# Designing a minibinder for the helical face of Enterococcus FliJ

The binder covered a strip of the flagellar protein FliJ from Enterococcus, running along one helix and onto the neighbouring loop and helix. This surface mixed nonpolar side chains with two arginines. All the structures here are models, and every gain, loss or tie is a computational estimate rather than a measurement.

Target sequence: MQAFHFSLEKVLDHRKMSEEEAMRAYGQLQQTVHAQETACTALQKEKAQLLEISEHTIGRMQVQQRYVIALSNAIDEAETKLFHVKQELAASLDQVIEAQQARKVVEKLREKKFAEYSYTRQQEEQKQLDEFANRPLFS

Starting binder, 63 residues: SLAELFFPGMSETGQENYKKLQKMAEDGTITAEEFVRFMKELFRQAVEEDKRREEKEKKRKAA

Predicted complex (target, then binder):
Amino acid sequence: MQAFHFSLEKVLDHRKMSEEEAMRAYGQLQQTVHAQETACTALQKEKAQLLEISEHTIGRMQVQQRYVIALSNAIDEAETKLFHVKQELAASLDQVIEAQQARKVVEKLREKKFAEYSYTRQQEEQKQLDEFANRPLFS
Amino acid sequence: SLAELFFPGMSETGQENYKKLQKMAEDGTITAEEFVRFMKELFRQAVEEDKRREEKEKKRKAA
Repeated sequence: MQAFHFSLEKVLDHRKMSEEEAMRAYGQLQQTVHAQETACTALQKEKAQLLEISEHTIGRMQVQQRYVIALSNAIDEAETKLFHVKQELAASLDQVIEAQQARKVVEKLREKKFAEYSYTRQQEEQKQLDEFANRPLFS
Repeated sequence: SLAELFFPGMSETGQENYKKLQKMAEDGTITAEEFVRFMKELFRQAVEEDKRREEKEKKRKAA
């Protein structure tokens, strides 16, 4: 009995590897976005806590105001970085989808070839059963 | 202390040191986050200095 052979097996393996690499890159970008979101939230929380402090001397009020300005500028910068990393994440998702579709094309071909092989094997088995002359005379 | 170098009671020297650091942050010599960390520490020291001044003043009035 002949074993199943798929001529594009190495191509399928390569496309599976490419898909996995794209998914890994996407996952790394997800972690980067999460870290940047956490950093932005931490800065916003620090600013909110600073603004809740009251009963200041004149000197402390000047230092507080400058600290608030520094935080506001850092928040703006962090939000700009977050925006750009989110754009990279979206582009990375497109690469995952593209790699998945490329893998699926070859995988569907493999499924078709296996179905053809299975049908041929089933016909060979049926032919052997018919040669015993026991089956068709009683159906 | 860091406050004495950069913010000694709003002195002219302290104001000039602050402006220099602010300019360094604006031109990218230091990052915005580094500037925030500096301002955070400066604010902490200012609060501590105010608390020490208030404690000394209360002791003077009680005597």

At the start, the binder's second helix did most of the packing. Its Ala32, Phe35 and Val36 covered target Ala70, Leu71 and Ala74, Phe43 lay near target Leu50 and Tyr67, and Asp50 paired with target Arg60. From the first helix, Gln15 and Tyr18 met target Arg66. Each round tested mutations on the baseline, the best design up to that point.

## Round 1: Pro8 to Gln

Changing binder Pro8 to Gln reduced predicted binding. This loop proline had no stable contact with FliJ, and the variant could not be placed on the target with confidence. Proline restricts the backbone, so it may have been holding the loop in shape. The starting design remained the baseline.

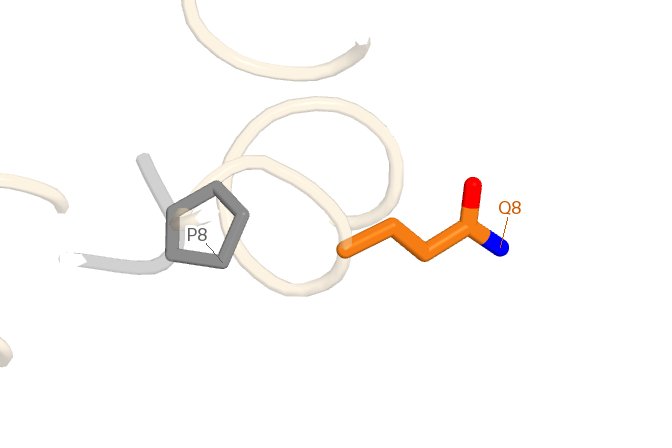
Pro8 to Gln, overlaid on the earlier pose, with the old side chain gray and the new one orange; target residues, blue in these close-ups, are too distant to appear. In every panel, a dashed line is a polar contact in that particular model; some don't hold up in repeat predictions, and the text doesn't count them.

## Round 2: Phe43 to Tyr

With Phe43 changed to Tyr in the second helix, predicted binding was stronger. The ring kept its packing on target Leu50, Val63, Gln64 and Tyr67, gave up Ile53 and Arg60, and gained a hydrogen bond to Glu55 in the target's loop. Tyrosine probably suited a nonpolar patch with a polar partner at its rim. This became the baseline.

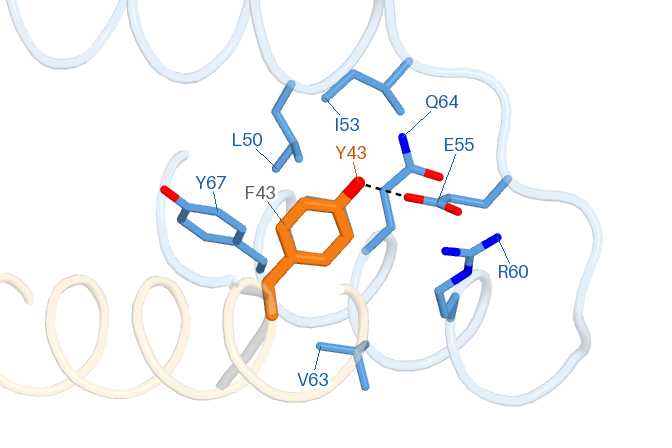
Phe43 to Tyr among target Leu50, Glu55, Val63, Gln64 and Tyr67.

## Round 3: Pro8 to Gln

Pro8 to Gln, now on the Tyr43 baseline, came out behind in the prediction. Neither residue made lasting contact with FliJ, but neighbouring binder Phe7 lost its packing on target Val63. That fitted an indirect role for proline in positioning the loop, and Pro8 stayed.

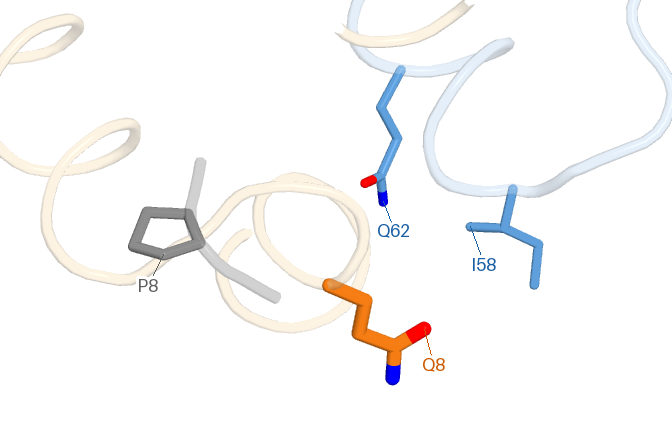
Pro8 to Gln near target Ile58 and Gln62, with the old binder overlaid on the new pose.

## Round 4: Val47 to Glu

Replacing Val47 with Glu in the second helix was predicted to diminish binding. Valine had packed on target Arg60, whereas glutamate only grazed it and formed no salt bridge. Binder Leu42 also left target Val63. The mutation apparently gave up packing without gaining a charge pair, and it was discarded.

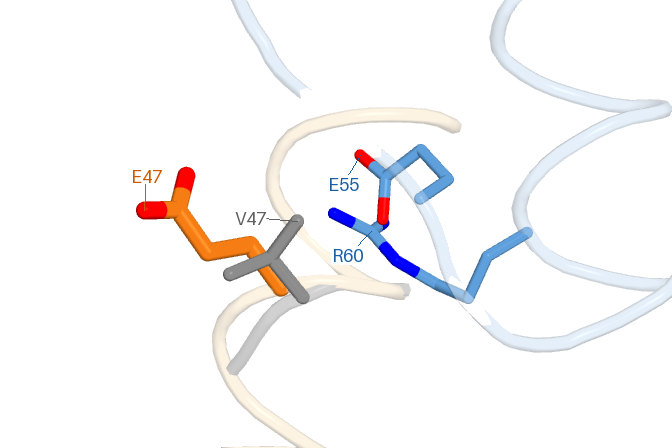
Val47 to Glu beside target Glu55 and Arg60.

## Round 5: Phe35 to Met

Predicted binding was essentially unchanged when Phe35 became Met. The ring had rested on target Ala70, which methionine only brushed, and binder Leu42 lost contact with target Val63. This second-helix position did not seem to need an aromatic ring. The baseline kept Phe35.

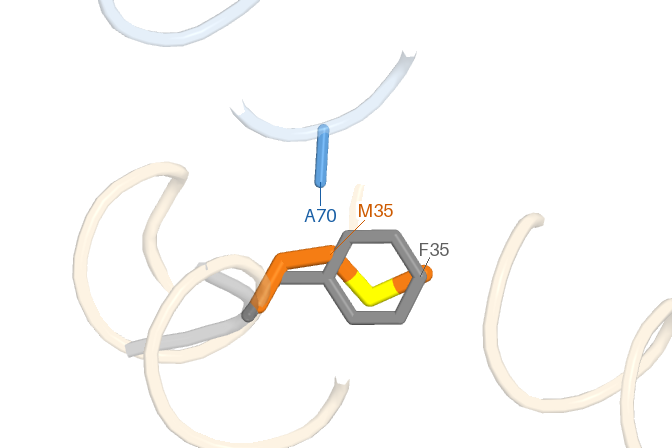
Phe35 to Met next to target Ala70.

## Round 6: Gln22 to Asp, Glu33 to Leu, Phe35 to Met

Together, Gln22 to Asp, Glu33 to Leu and Phe35 to Met improved predicted binding. Neither Gln22 nor Glu33 had engaged FliJ consistently. Now Asp22, in the first helix, formed a salt bridge with target Arg66, and Leu33, in the second, packed on target Leu43. Met35 lay on Ala70 as phenylalanine had.

Since Met35 alone had been neutral, the new charge pair and leucine contact were the likelier causes, though their shares could not be separated. All three mutations were carried forward.

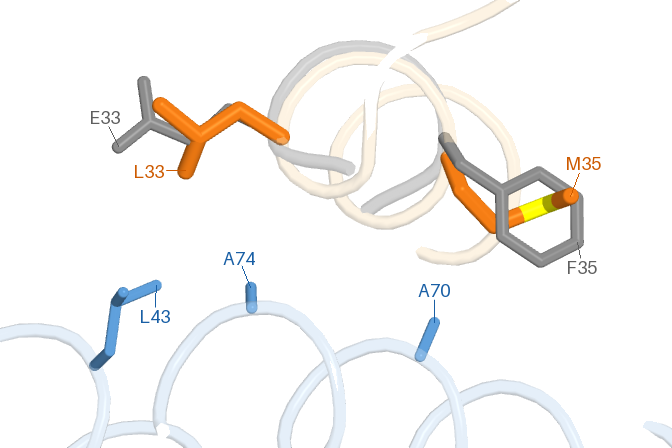
Phe35 to Met and Glu33 to Leu, with target Leu43, Ala70 and Ala74.

## Round 7: Met39 to Glu

The Met39 to Glu variant was predicted to bind better. Methionine had packed on target Arg66 and Tyr67 from the middle of the second helix. Glutamate kept that packing, reached Ala70 and added a salt bridge to Arg66. Its methylene groups could plausibly stand in for methionine while its carboxylate complemented the arginine.

Other contacts rearranged too. Binder Phe7 gained target Arg60, and Tyr18 and Ala46 gained Val63, while binder Met10, Met35 and Leu42 lost packing. Glu39 joined the baseline.

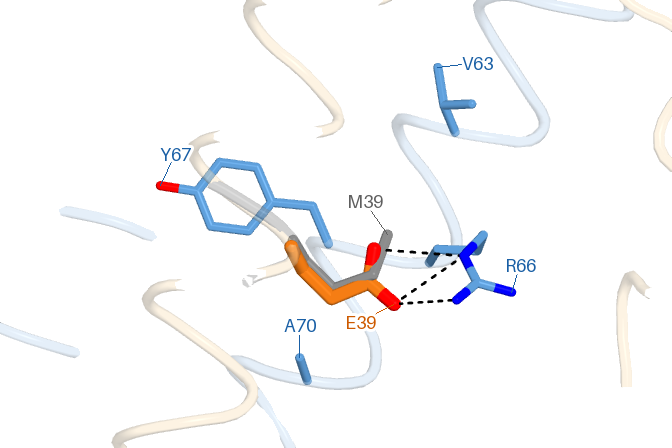
Met39 to Glu with target Val63, Arg66, Tyr67 and Ala70.

## Round 8: Leu5 to Ile

Swapping Leu5 for Ile, in the binder's N-terminal loop, left predicted binding about the same. Leucine had packed on target Gln62, and isoleucine made no persistent contact, suggesting that this peripheral interaction contributed little. Leu5 was retained.

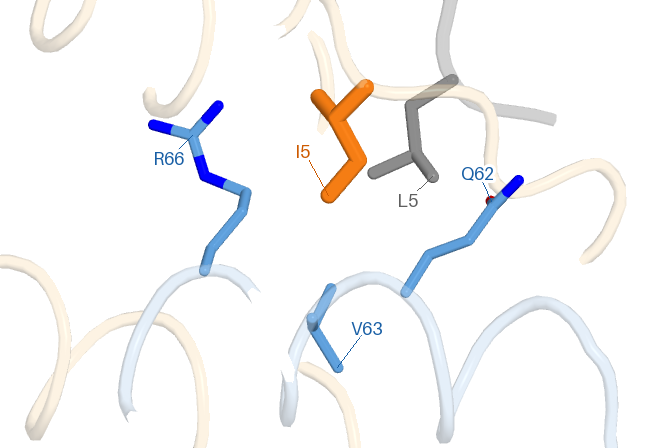
Leu5 to Ile near target Gln62, Val63 and Arg66.

## Round 9: Tyr18 to Phe

Tyr18 to Phe, in the first helix, made predicted binding much weaker. Both rings packed on target Val63 and Arg66, and the only contact lost was between binder Phe7 and target Arg60. That hardly explains so large a drop. The hydroxyl may have helped organize the polar groups around Arg66, but this is a guess. Tyr18 stayed.

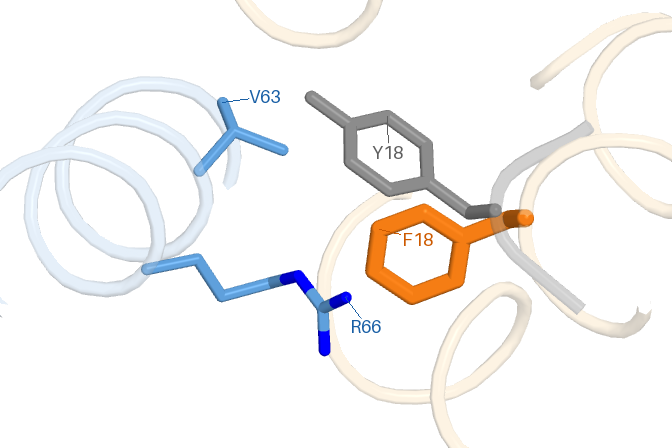
Tyr18 to Phe against target Val63 and Arg66.

## Round 10: Ser11 to Thr

The design was predicted to bind worse with Thr in place of Ser11. Neither loop residue held a contact with FliJ. Target Arg60 lost binder Phe7 and picked up Val47, which leaves the cause unclear, although a branched side chain might have disturbed the loop. The mutation was dropped.

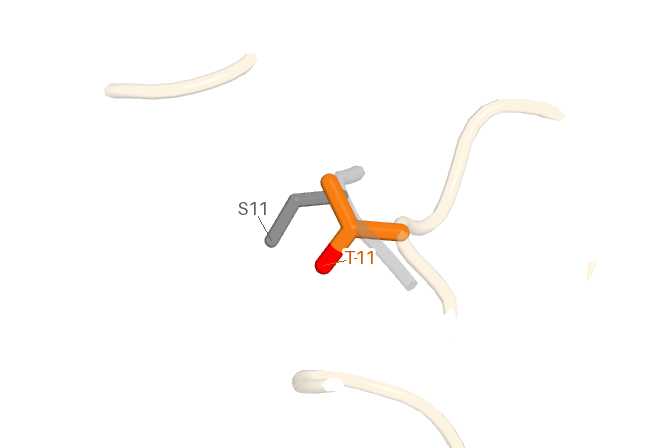
Ser11 to Thr, with no target residue close enough to be drawn.

## Round 11: Phe7 to Thr, Leu21 to Phe, Tyr43 to Met

Combining Phe7 to Thr, Leu21 to Phe and Tyr43 to Met sharply reduced predicted binding. Thr7 lost the ring's packing on target Gly59 and Arg60, and Phe21 lost leucine's faint contact with Arg66. Met43 covered much the same patch as tyrosine, plus Ile53, but lacked the hydrogen bond to Glu55.

Binder Ala46 also left target Val63, and the salt bridge from binder Glu54 to Arg60 disappeared. No single mutation could be blamed, and none was kept.

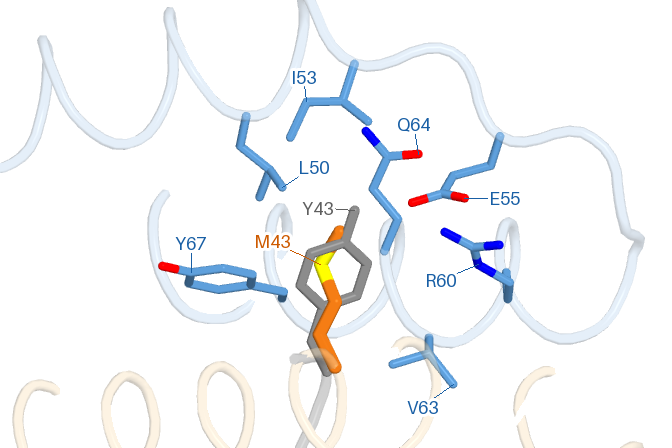
Tyr43 to Met amid target Leu50, Ile53, Glu55, Val63 and Tyr67.

## Round 12: Leu2 to Trp, Ala32 to Tyr, Asp50 to Trp

A variant with Leu2 to Trp, Ala32 to Tyr and Asp50 to Trp came out far behind in the prediction. Trp2 lost leucine's marginal contact with target Gln62, while Tyr32 spread from Ala74 onto Asn73 and Glu77. Trp50 still packed on Arg60 but could not form aspartate's salt bridge.

Binder Phe7 and Tyr18 lost packing as well. The missing charge pair was a plausible contributor, though it was not tested alone. The baseline stood.

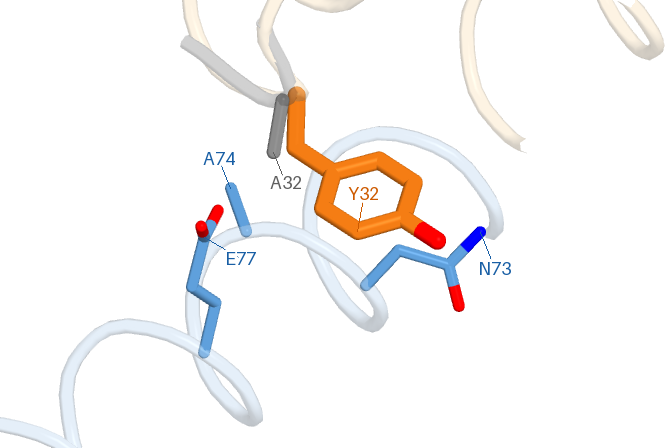
Ala32 to Tyr facing target Asn73, Ala74 and Glu77.

## Round 13: Ala32 to Met

Ala32 to Met made no real difference to predicted binding. From the start of the second helix, methionine reached beyond target Ala74 to Asn73 and Glu77, as tyrosine had, and binder Lys51 gained packing on Arg60. Covering this polar edge with a nonpolar side chain seemed to add little, so Ala32 remained.

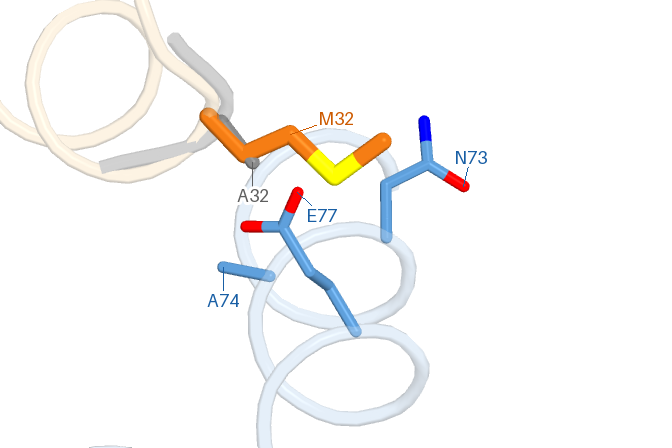
Ala32 to Met alongside target Asn73, Ala74 and Glu77.

## Round 14: Lys51 to Gly

Predicted binding held steady after Lys51 was changed to Gly. Both residues made only glancing contact with target Arg60. Glycine usually costs helix stability, but no net penalty appeared this far along the second helix. The baseline kept its lysine.

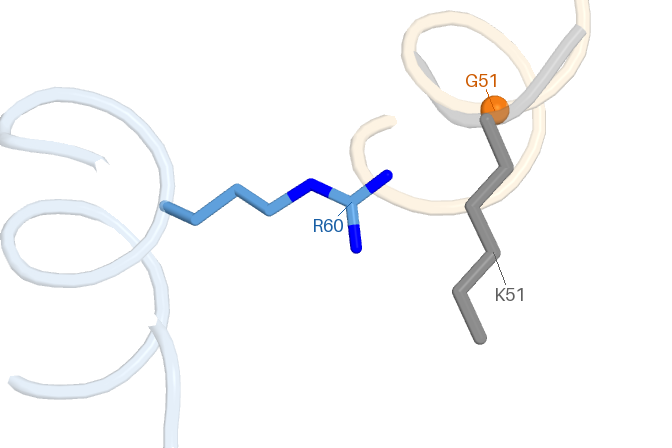
Lys51 to Gly near target Arg60.

## Round 15: Ala46 to Arg

Mutating Ala46 to Arg gave roughly equal predicted binding. Arginine kept alanine's contact with target Val63 and added Gly59, while binder Pro8 and Val47 gained packing on Gly59 and Arg60, respectively. However, binder Phe7 left both those residues and Glu54 lost its salt bridge to Arg60. Gains and losses may have cancelled, and Ala46 stayed.

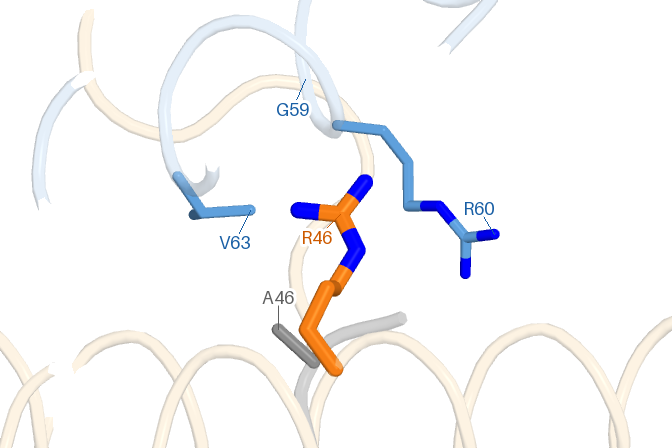
Ala46 to Arg with target Gly59, Arg60 and Val63.

## Round 16: Met35 to Phe, Glu39 to Met, Tyr43 to Phe

Reverting Met35 to Phe, Glu39 to Met and Tyr43 to Phe weakened predicted binding. Phe35 packed on target Arg66 and Ala70, and Phe43 regained Ile53 and Arg60. But the salt bridge from position 39 to Arg66 and the hydrogen bond from position 43 to Glu55 were gone, and binder Phe7, Tyr18 and Leu33 lost contacts.

In line with rounds 2 and 7, nonpolar packing seemed a poor substitute for those polar pairings. The reversions were rejected.

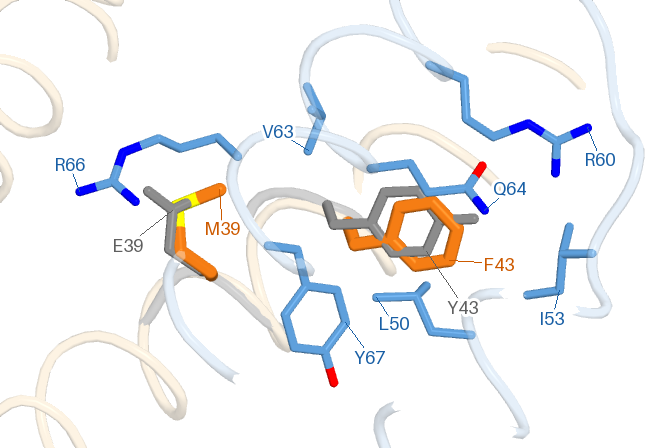
Tyr43 to Phe and Glu39 to Met, with target Leu50, Arg60, Val63, Arg66 and Tyr67.

## Round 17: Phe7 to Asp, Arg37 to Ala, Glu39 to Met

Phe7 to Asp, Arg37 to Ala and Glu39 to Met were jointly predicted to diminish binding. Asp7 lost the packing on target Gly59 and Arg60 without pairing with the arginine. Position 37 engaged FliJ neither before nor after. Met39 packed on Val63, Arg66 and Tyr67 but gave up the salt bridge.

Binder Glu54 also parted from Arg60. Given round 7, losing Glu39 probably contributed. The baseline was unchanged.

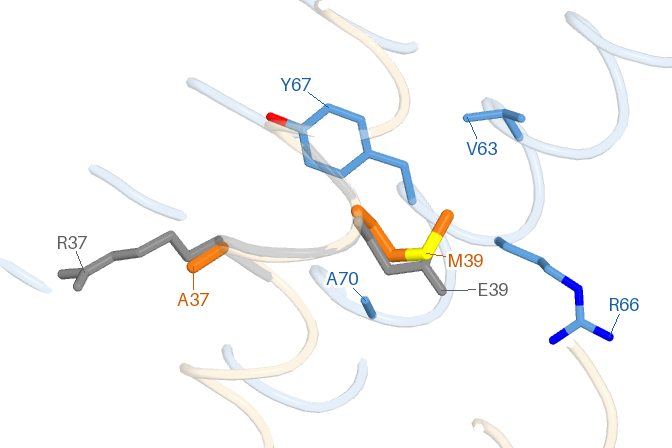
Glu39 to Met and Arg37 to Ala, with target Val63, Arg66, Tyr67 and Ala70.

## Round 18: Phe7 to Asp, Glu39 to Met, Val47 to Glu

Predicted binding was weaker with Phe7 to Asp, Glu39 to Met and Val47 to Glu. The binder shifted on the target, Asp7 again found no partner, and Met39 could not bridge to Arg66. Glu47 only skimmed Arg60, much like the valine in this baseline. Acids placed near an arginine evidently did not guarantee a salt bridge, and none of these mutations was adopted.

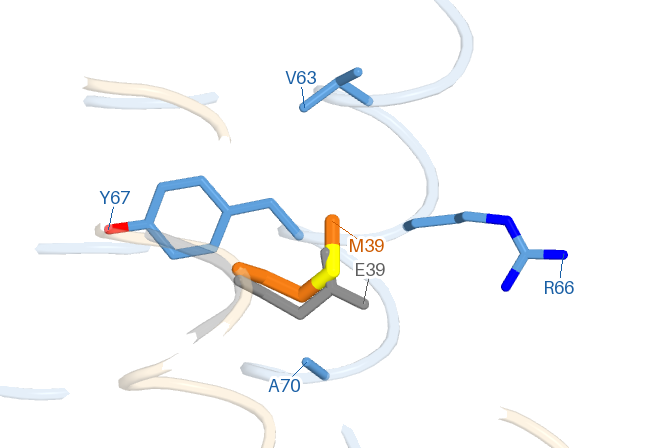
Glu39 to Met opposite target Val63, Arg66, Tyr67 and Ala70.

## Round 19: Lys40 to Arg

With Lys40 changed to Arg, the design came out behind in the prediction. Arginine kept lysine's packing on target Tyr67 and added a salt bridge to Glu46. Meanwhile, binder Phe7 and Glu54 lost target Arg60, and Ala46 lost Val63. The new pair may have come at the expense of the fit elsewhere, and Lys40 stayed.

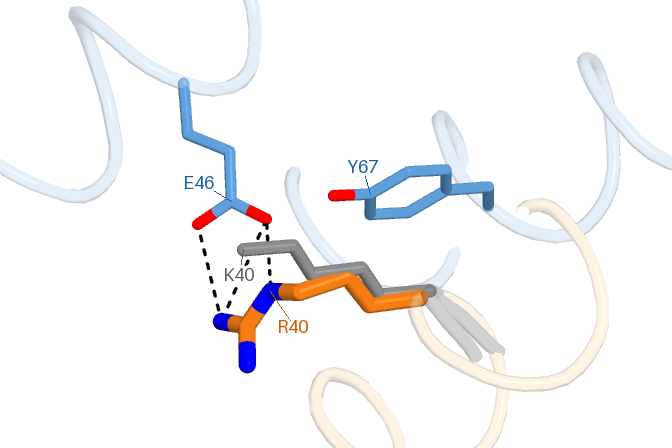
Lys40 to Arg with target Glu46 and Tyr67.

## What the predictions favor on FliJ

The best design came from round 7 and carried Gln22 to Asp, Glu33 to Leu, Phe35 to Met, Met39 to Glu and Phe43 to Tyr. Its predicted binding was far stronger than at the start, with a confidently modelled interface.

Final binder: SLAELFFPGMSETGQENYKKLDKMAEDGTITALEMVRFEKELYRQAVEEDKRREEKEKKRKAA

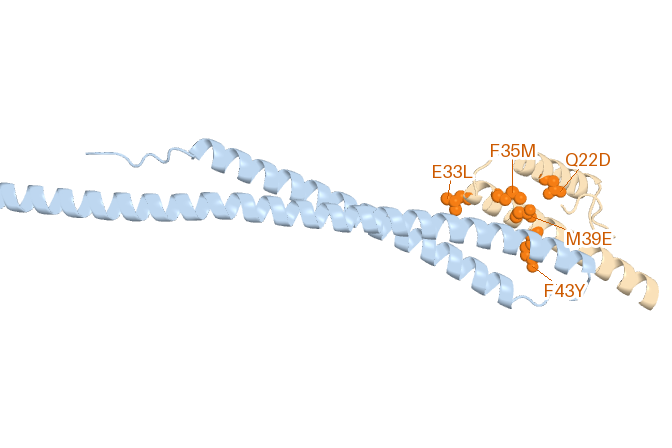
The final complex, with FliJ pale blue, the binder pale orange and side chains that differ from the start as orange spheres.

The predictions favor nonpolar packing combined with well-placed polar partners. Target Arg66 is best met by an acid at binder position 39, supported by Asp22, with tyrosine rather than phenylalanine at 18. Position 43 suits tyrosine, which covers target Leu50, Val63, Gln64 and Tyr67 while hydrogen bonding to Glu55.

On either side, binder Leu33 and Val36 cover target Leu43, Ala70 and Leu71, while Phe7, Asp50 and Glu54 surround Arg60, though none of these was mutated alone. Binder positions 5, 32, 35, 46 and 51 tolerated the single substitutions tried, without benefit.

The predictions argue against altering loop residues Pro8 and Ser11, placing glutamate at 47 or arginine at 40, and trading established polar pairs for extra nonpolar bulk.